Biochemist: The target is sporulation initiation phosphotransferase B from Fervidibacillus.

Target sequence: MKNWEPIELLRHVRHEWLNKLQLIQSYLSVGNEKRALEIIDETIFECKQEANLSNLPFRKLSTFLLTYPFQTYPILLKYEVNGDGTADGTLDEKLFSWFQQFLKNMNEVVSIGEENELYIMMEVMNKQIRIFIHFTGLIRDSKRIEFFLKQTEDFFTIENVQFNHETLQFSLVV

Starting minibinder: MSEFERRMSPYMRRWIERARRRRRRGRGRRRSKIRSPSLSPDDREFLEDWRRENPELDLYALLFR

Here is the predicted structure of the unmutated complex.
Amino acid sequence: MKNWEPIELLRHVRHEWLNKLQLIQSYLSVGNEKRALEIIDETIFECKQEANLSNLPFRKLSTFLLTYPFQTYPILLKYEVNGDGTADGTLDEKLFSWFQQFLKNMNEVVSIGEENELYIMMEVMNKQIRIFIHFTGLIRDSKRIEFFLKQTEDFFTIENVQFNHETLQFSLVV
Amino acid sequence: MSEFERRMSPYMRRWIERARRRRRRGRGRRRSKIRSPSLSPDDREFLEDWRRENPELDLYALLFR
């Protein structure tokens, strides 16, 4: 994981806000108020998910996921965190290590010329964690992902795997 | 409807649906120079075009800081 200087992170956050605000400004300037309002609603929802992720007792995992988008990876990351947020904080290292390896493998097997998007939904309720993964894009090396998922079974229960060269879906029971 | 889809928020479903539509069109017609993880590819392209047509509103100097 990259070591970030605080000023570097603040620059990335400022740039994202300026882009988002100008996007809203641009749609208003061309008379598309509906799209401007949609962007506002989406931004509020995303900020709520960032807060939910930050409030989990998973300092390493949350920092990794929150800062992943600031690097030039070929996968666009989106996430939700649902539930009461009650979790066993000792799982942080295990979850962080798994996500680090998962995203490393995904970054290396996707086609750079495609729109690769990864959606993560975490249900954190009653000290139980389920993680839902939904990927769309283009996967050039399916065998490598199959091998990684088999290795994952040593650490977590995997359920509902659906996989082809354009999609990957599964859930983890932690 | 799978359990995954049932648990998905309306926001996430819309994001996935927009991505599927872009994918059915094949490769995007161009790639925006804007690097913004929070903006969709279509929105990045729109903002880039808008800034080009409205250079006095382009906050480029602030983005160098």

Structural biologist: Every structure and binding effect discussed here is computed, not measured.

Biochemist: What does F4Y+R35Q+L39F+R51M do to the binder?

Structural biologist: It underperforms the start badly in silico. In the binder's third helix, Arg51 hydrogen-bonds to the target's Asn19 and Gln22, whereas methionine only grazes Gln22. In the first helix, Tyr4 trades target His134 for Gln169. In the long loop, Phe39 keeps leucine's partners, and position 35 has little contact either way. The lost hydrogen bonds are a plausible cause.

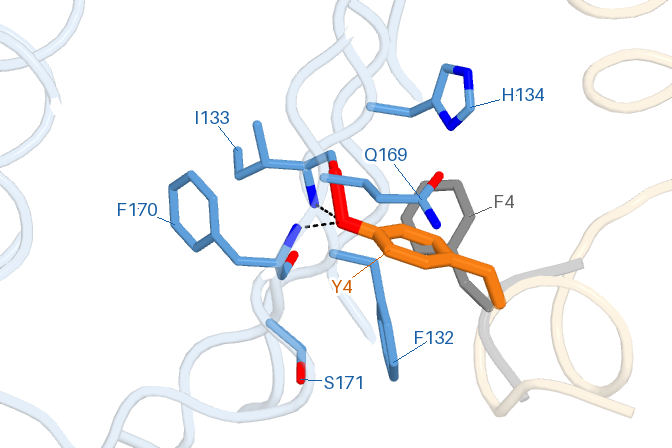
F4Y near target Phe132, His134 and Gln169, with the old side chain gray, the new one orange and target residues blue. These views use one predicted model apiece and draw its polar contacts as dashes; the text goes by what most predictions agree on, which may be fewer bonds.

Biochemist: And R7Y+L39W?

Structural biologist: This variant underperforms in silico. Arg7, in the first helix, forms a salt bridge with target Glu123, which uncharged tyrosine cannot replace. Trp39 keeps leucine's partners, but its neighbors Pro37 and Ser38 let go of target Glu16, perhaps displaced by its bulk.

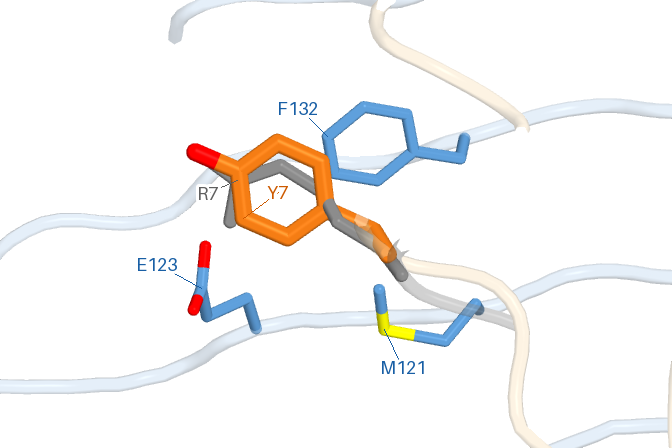
R7Y with target Met121, Glu123 and Phe132.

Biochemist: How about E3F+R22V+R27N+F46M?

Structural biologist: It also underperforms in silico. Phe3 gives up a salt bridge to target Arg130, and Val22, in the second helix, gives up those to target Glu115 and Glu117. Met46 covers phenylalanine's patch, and Asn27 hardly reaches the target. Losing charge pairs probably hurts.

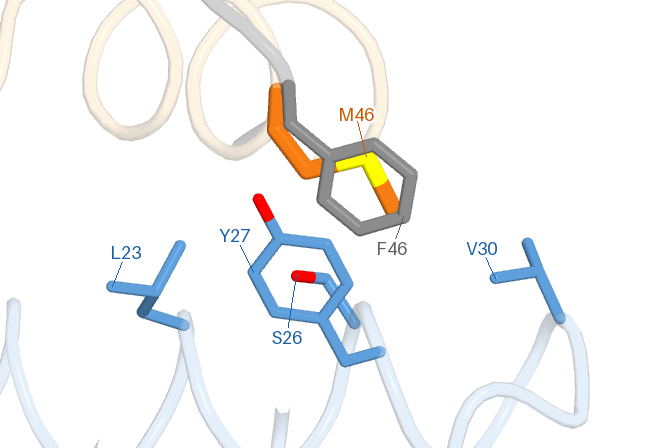
F46M with target Leu23, Ser26, Tyr27 and Val30.

Biochemist: What comes of E3Q+L47I?

Structural biologist: The pair underperforms in silico. Gln3 swaps the salt bridge for a hydrogen bond to target Asn160. In the third helix, Leu47 lies against target Asn19, Gln22 and Leu23, while isoleucine, which branches nearer the backbone, misses Asn19. Either change could be responsible.

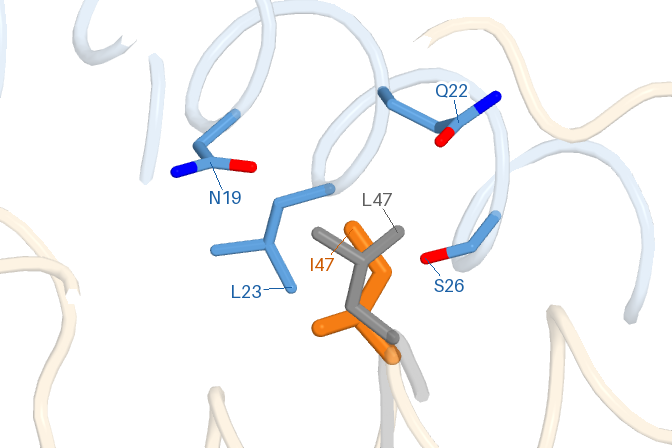
L47I with target Asn19, Gln22 and Leu23.

Biochemist: Y11H+L62R?

Structural biologist: In silico it is level with the start, which remains the working design. His11, in the second helix, still rests on target Glu42 and Phe45, but hydrogen-bonds to Asp41 instead of Glu46. Position 62 has no lasting contact either way. Tyrosine seems dispensable here.

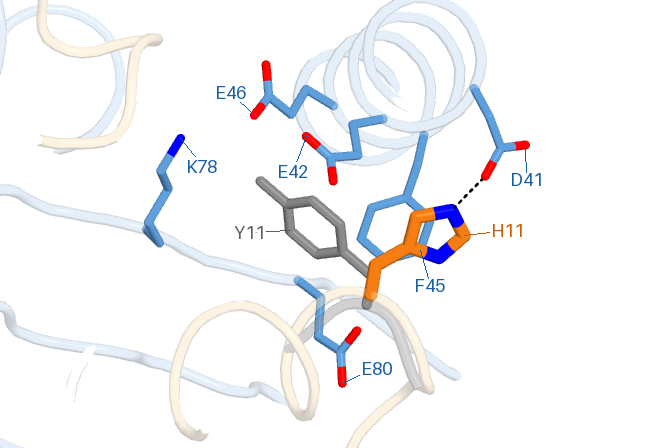
Y11H with target Asp41, Glu42, Phe45 and Glu46.

Biochemist: What about M12N+R20F?

Structural biologist: That underperforms in silico. Both sit in the second helix. Asn12 stays against target Tyr119 and adds a hydrogen bond to Glu80, but neighboring Tyr11 loses target Glu46. Arg20 brushes target His134, and phenylalanine finds no partner. A small polar group may cover Tyr119's ring less well than methionine.

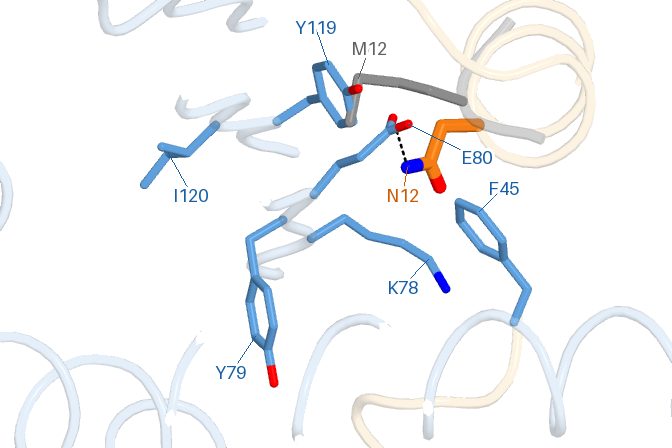
M12N with target Glu80 and Tyr119.

Biochemist: And M12W+L39M?

Structural biologist: Again the variant underperforms in silico. Trp12 spreads beyond target Tyr119 to Phe45, Glu46, Lys78 and Glu80. Met39, however, loses target Lys20, and the binder's Ser38 loses its backbone hydrogen bond to target Glu16. Broader contact at one site does not guarantee a better design.

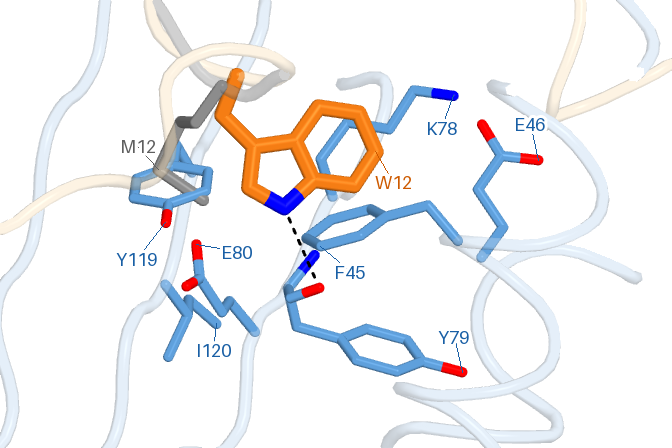
M12W with target Phe45, Glu46, Lys78, Glu80 and Tyr119.

Biochemist: How does I16N+P37F fare?

Structural biologist: It matches the working design in silico and is not kept. Asn16, in the second helix, largely withdraws from target His134. In the loop, Phe37 keeps proline's contacts with target Glu16 and Pro69, adding Phe70 and a backbone hydrogen bond to Glu16. Loss and gain may cancel, or both may be minor.

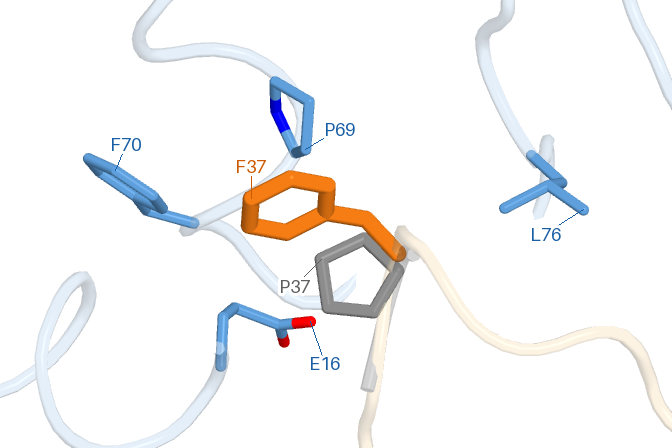
P37F with target Glu16, Pro69 and Phe70.

Biochemist: What happens with F4E+Y11V+R51W+F64H?

Structural biologist: This variant outperforms the start in silico and becomes the working design. Glu4 still lies on target Phe132 and, unlike phenylalanine, hydrogen-bonds to Asn160 and Ser171. Val11 keeps target Glu42 and Phe45 but drops Glu46. Trp51 loses target Asn19 but both packs against and hydrogen-bonds to Gln22. In the last helix, His64 hydrogen-bonds to target His15, where phenylalanine had no stable partner. Side chains that combine packing with hydrogen bonding may explain the gain, though none can be credited alone.

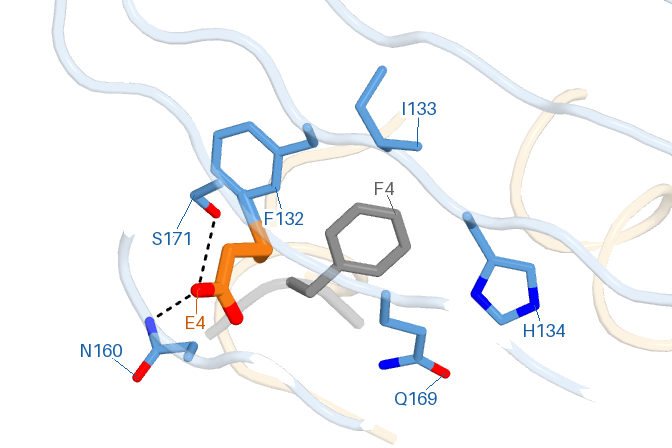
F4E with target Phe132, His134, Asn160 and Ser171.

Biochemist: On that background, what does R30K+L57M do?

Structural biologist: Nothing appreciable in silico, so the working design stands. Both are loop positions. Arg30 hydrogen-bonds to the backbone of target Ile112 and Gly113, while lysine merely leans on Gly113, so those bonds look expendable. Position 57 binds target Gln22 through its backbone, which methionine does equally well.

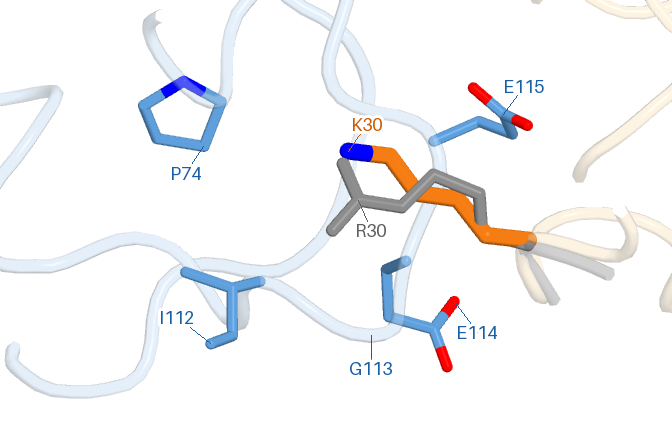
R30K with target Ile112, Gly113, Glu114 and Glu115.

Biochemist: E4K+R23K+R35T+L63V?

Structural biologist: The set underperforms in silico. Lys4 reverses the charge and loses the hydrogen bond to target Asn160. In the second helix, Arg23 forms salt bridges with both Glu114 and Glu166 of the target, but lysine keeps only the one to Glu114, perhaps because its charged tip is narrower. Val63 retains target Leu18, and Thr35 loses only a marginal contact.

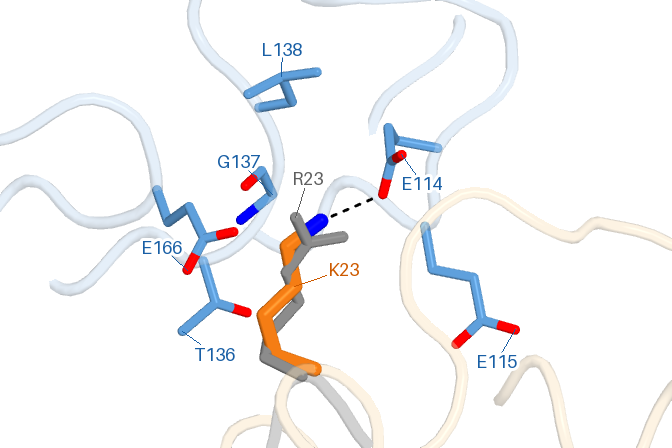
R23K with target Glu114, Gly137 and Glu166.

Biochemist: And S9L+P41N?

Structural biologist: In silico, it underperforms. Ser9, just before the second helix, hydrogen-bonds to target Glu80 through both backbone and hydroxyl, and leucine keeps only the backbone bond. In the third helix, Asn41 gains a backbone bond to target Glu115 but loses proline's packing on Glu117. The missing hydroxyl or proline's rigidity could matter.

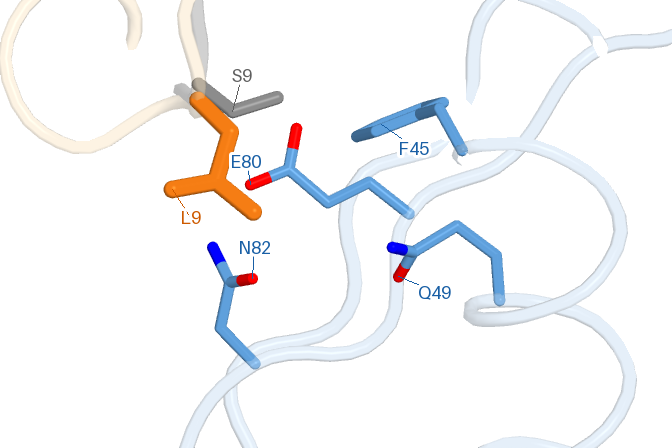
S9L with target Phe45 and Glu80.

Biochemist: What of R27K+R30Y+S38A+D43E?

Structural biologist: It underperforms the working design in silico. In the third helix, Glu43 preserves aspartate's salt bridge to target Arg35 but not its hydrogen bond to Tyr27, possibly because it is longer. Ala38 lacks the hydroxyl that bonds to target Glu16, though its backbone now does so. Tyr30 retains only target Glu115, and position 27 stays unengaged.

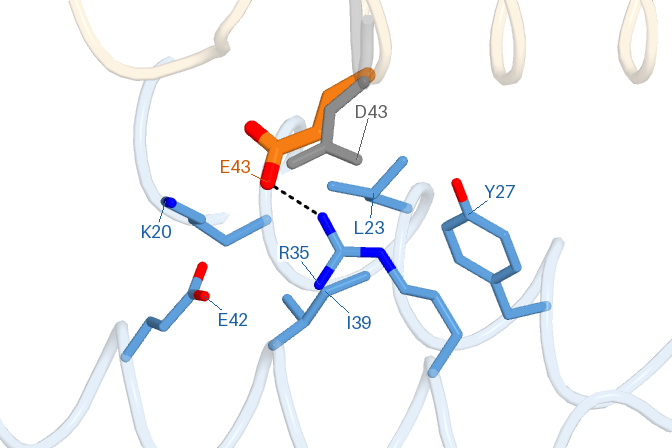
D43E with target Leu23, Tyr27, Arg35 and Glu42.

Biochemist: How does I16N+R30F+P41L+L47N turn out?

Structural biologist: It underperforms by a wide margin in silico, and the complex cannot be modelled reliably, so the new contacts are unknown. In the working design, Ile16 packs against target Tyr119 and His134, Arg30 and Pro41 against Glu115, and Leu47 against Gln22 and Leu23. Disturbing these together may be too much, although I16N was tolerated alongside P37F.

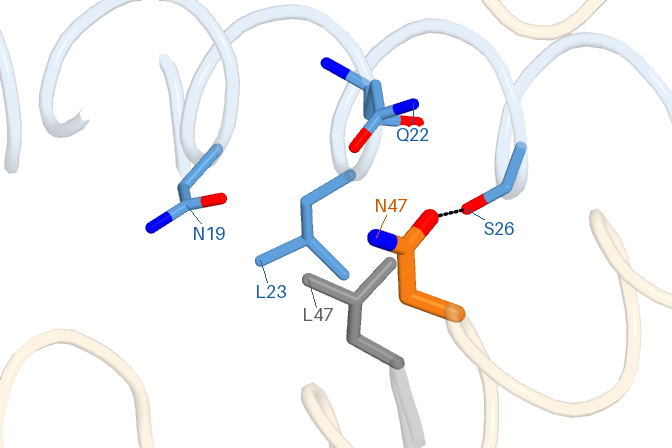
L47N with target Asn19, Gln22, Leu23 and Ser26.

Biochemist: R29Y+F46T?

Structural biologist: This pair underperforms sharply in silico. Phe46, in the third helix, covers target Ser26, Tyr27 and Val30. Threonine hydrogen-bonds to Tyr27 and touches Leu23 but leaves Ser26 and Val30, suggesting that this patch prefers a large hydrophobic group. Tyr29 settles on target Glu115 while its loop neighbors lose backbone bonds, which may contribute.

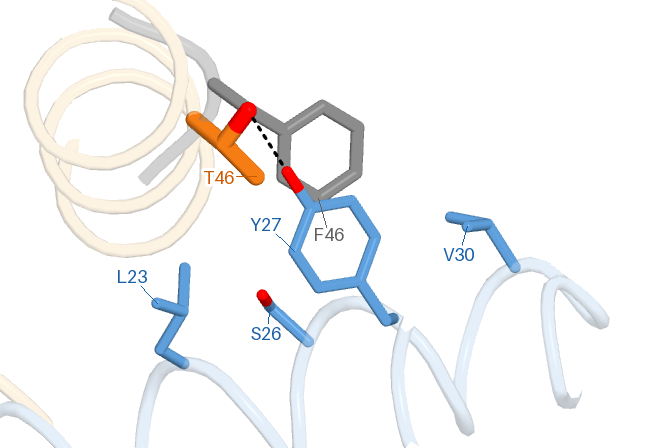
F46T with target Leu23, Ser26, Tyr27 and Val30.

Biochemist: What does W15Y+W51R give?

Structural biologist: A tie in silico, so both tryptophans stay. In the second helix, Tyr15 keeps much of tryptophan's packing, on target Glu42, Lys78 and Tyr119, and hydrogen-bonds to Glu46 instead of Glu42. Arg51 again bonds to target Asn19 and Gln22. Either residue seems to serve at position 51, perhaps because both hydrogen-bond to Gln22, unlike methionine.

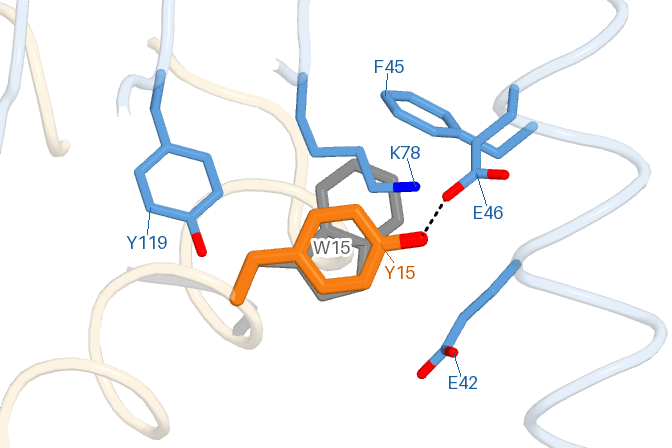
W15Y with target Glu42, Phe45, Glu46, Lys78 and Tyr119.

Biochemist: And S9Y+V11T+W15R+R18E?

Structural biologist: It underperforms heavily in silico. Arg15 forms salt bridges with target Glu42 and Glu46, but loses most of the ring's packing and brings positive charge near Lys20 and Lys78. One turn along, Glu18 forfeits arginine's salt bridges to target Glu38 and Glu42, which probably repel it. Tyr9 loses serine's side-chain bond to target Glu80, while Thr11 keeps valine's contacts.

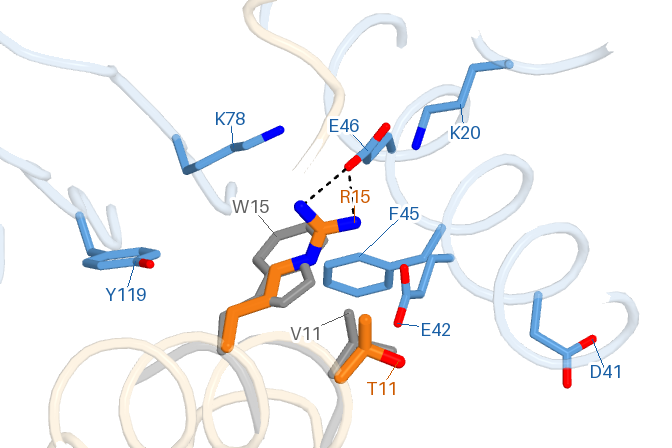
W15R and V11T with target Lys20, Glu42, Phe45, Glu46, Lys78 and Tyr119.

Biochemist: What about I34F+S38T?

Structural biologist: It outperforms the working design in silico, and both loop substitutions are kept. Phe34 reaches target Asn19, where isoleucine had no lasting contact. Thr38 retains serine's hydrogen bonds to target Glu16 and Lys78 and adds packing on Glu16, presumably through its methyl group. Nearby Ser36 and Pro37 also engage that glutamate, but they do so in some poorer variants too.

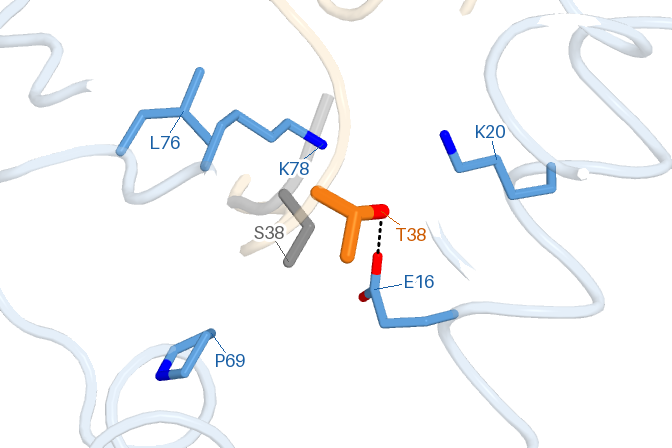
S38T with target Glu16 and Lys78.

Biochemist: Which design is best overall?

Structural biologist: That one, carrying F4E+Y11V+I34F+S38T+R51W+F64H. It far outperforms the start in silico, with a confidently predicted interface, although His64's hydrogen bond is no longer seen.

Final sequence: MSEEERRMSPVMRRWIERARRRRRRGRGRRRSKFRSPTLSPDDREFLEDWWRENPELDLYALLHR

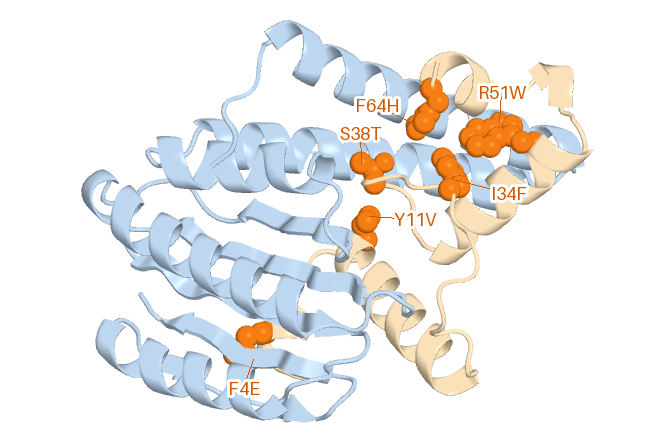
The final complex, with the target pale blue, the binder pale orange and side chains that differ from the start as orange spheres.

Biochemist: So what does this target want from a binder?

Structural biologist: Since substitutions come in groups, each preference is an inference. On the target's strands, the predictions favor Glu4 hydrogen-bonding to Asn160 and Ser171, Arg7 pairing with Glu123, a hydroxyl at binder position 9 for Glu80, and Met12 against Tyr119. Binder position 15 suits an aromatic ring between target Glu42 and Lys78, while arginines at 18, 22 and 23 meet the target's many glutamates.

On the target's helical face, they favor Phe34 against Asn19, Thr38 at Glu16, Leu39 against Lys20, Asp43 at Tyr27 and Arg35, Phe46 over Val30, Leu47 against Leu23, and a hydrogen-bond donor at binder position 51 for Gln22. Binder positions 11, 57 and 62 look more forgiving.

The predictions argue against removing or reversing the charges that face target glutamates, replacing the rings at binder positions 15 and 46 with charged or small polar groups, and adding bulk at the expense of existing hydrogen bonds.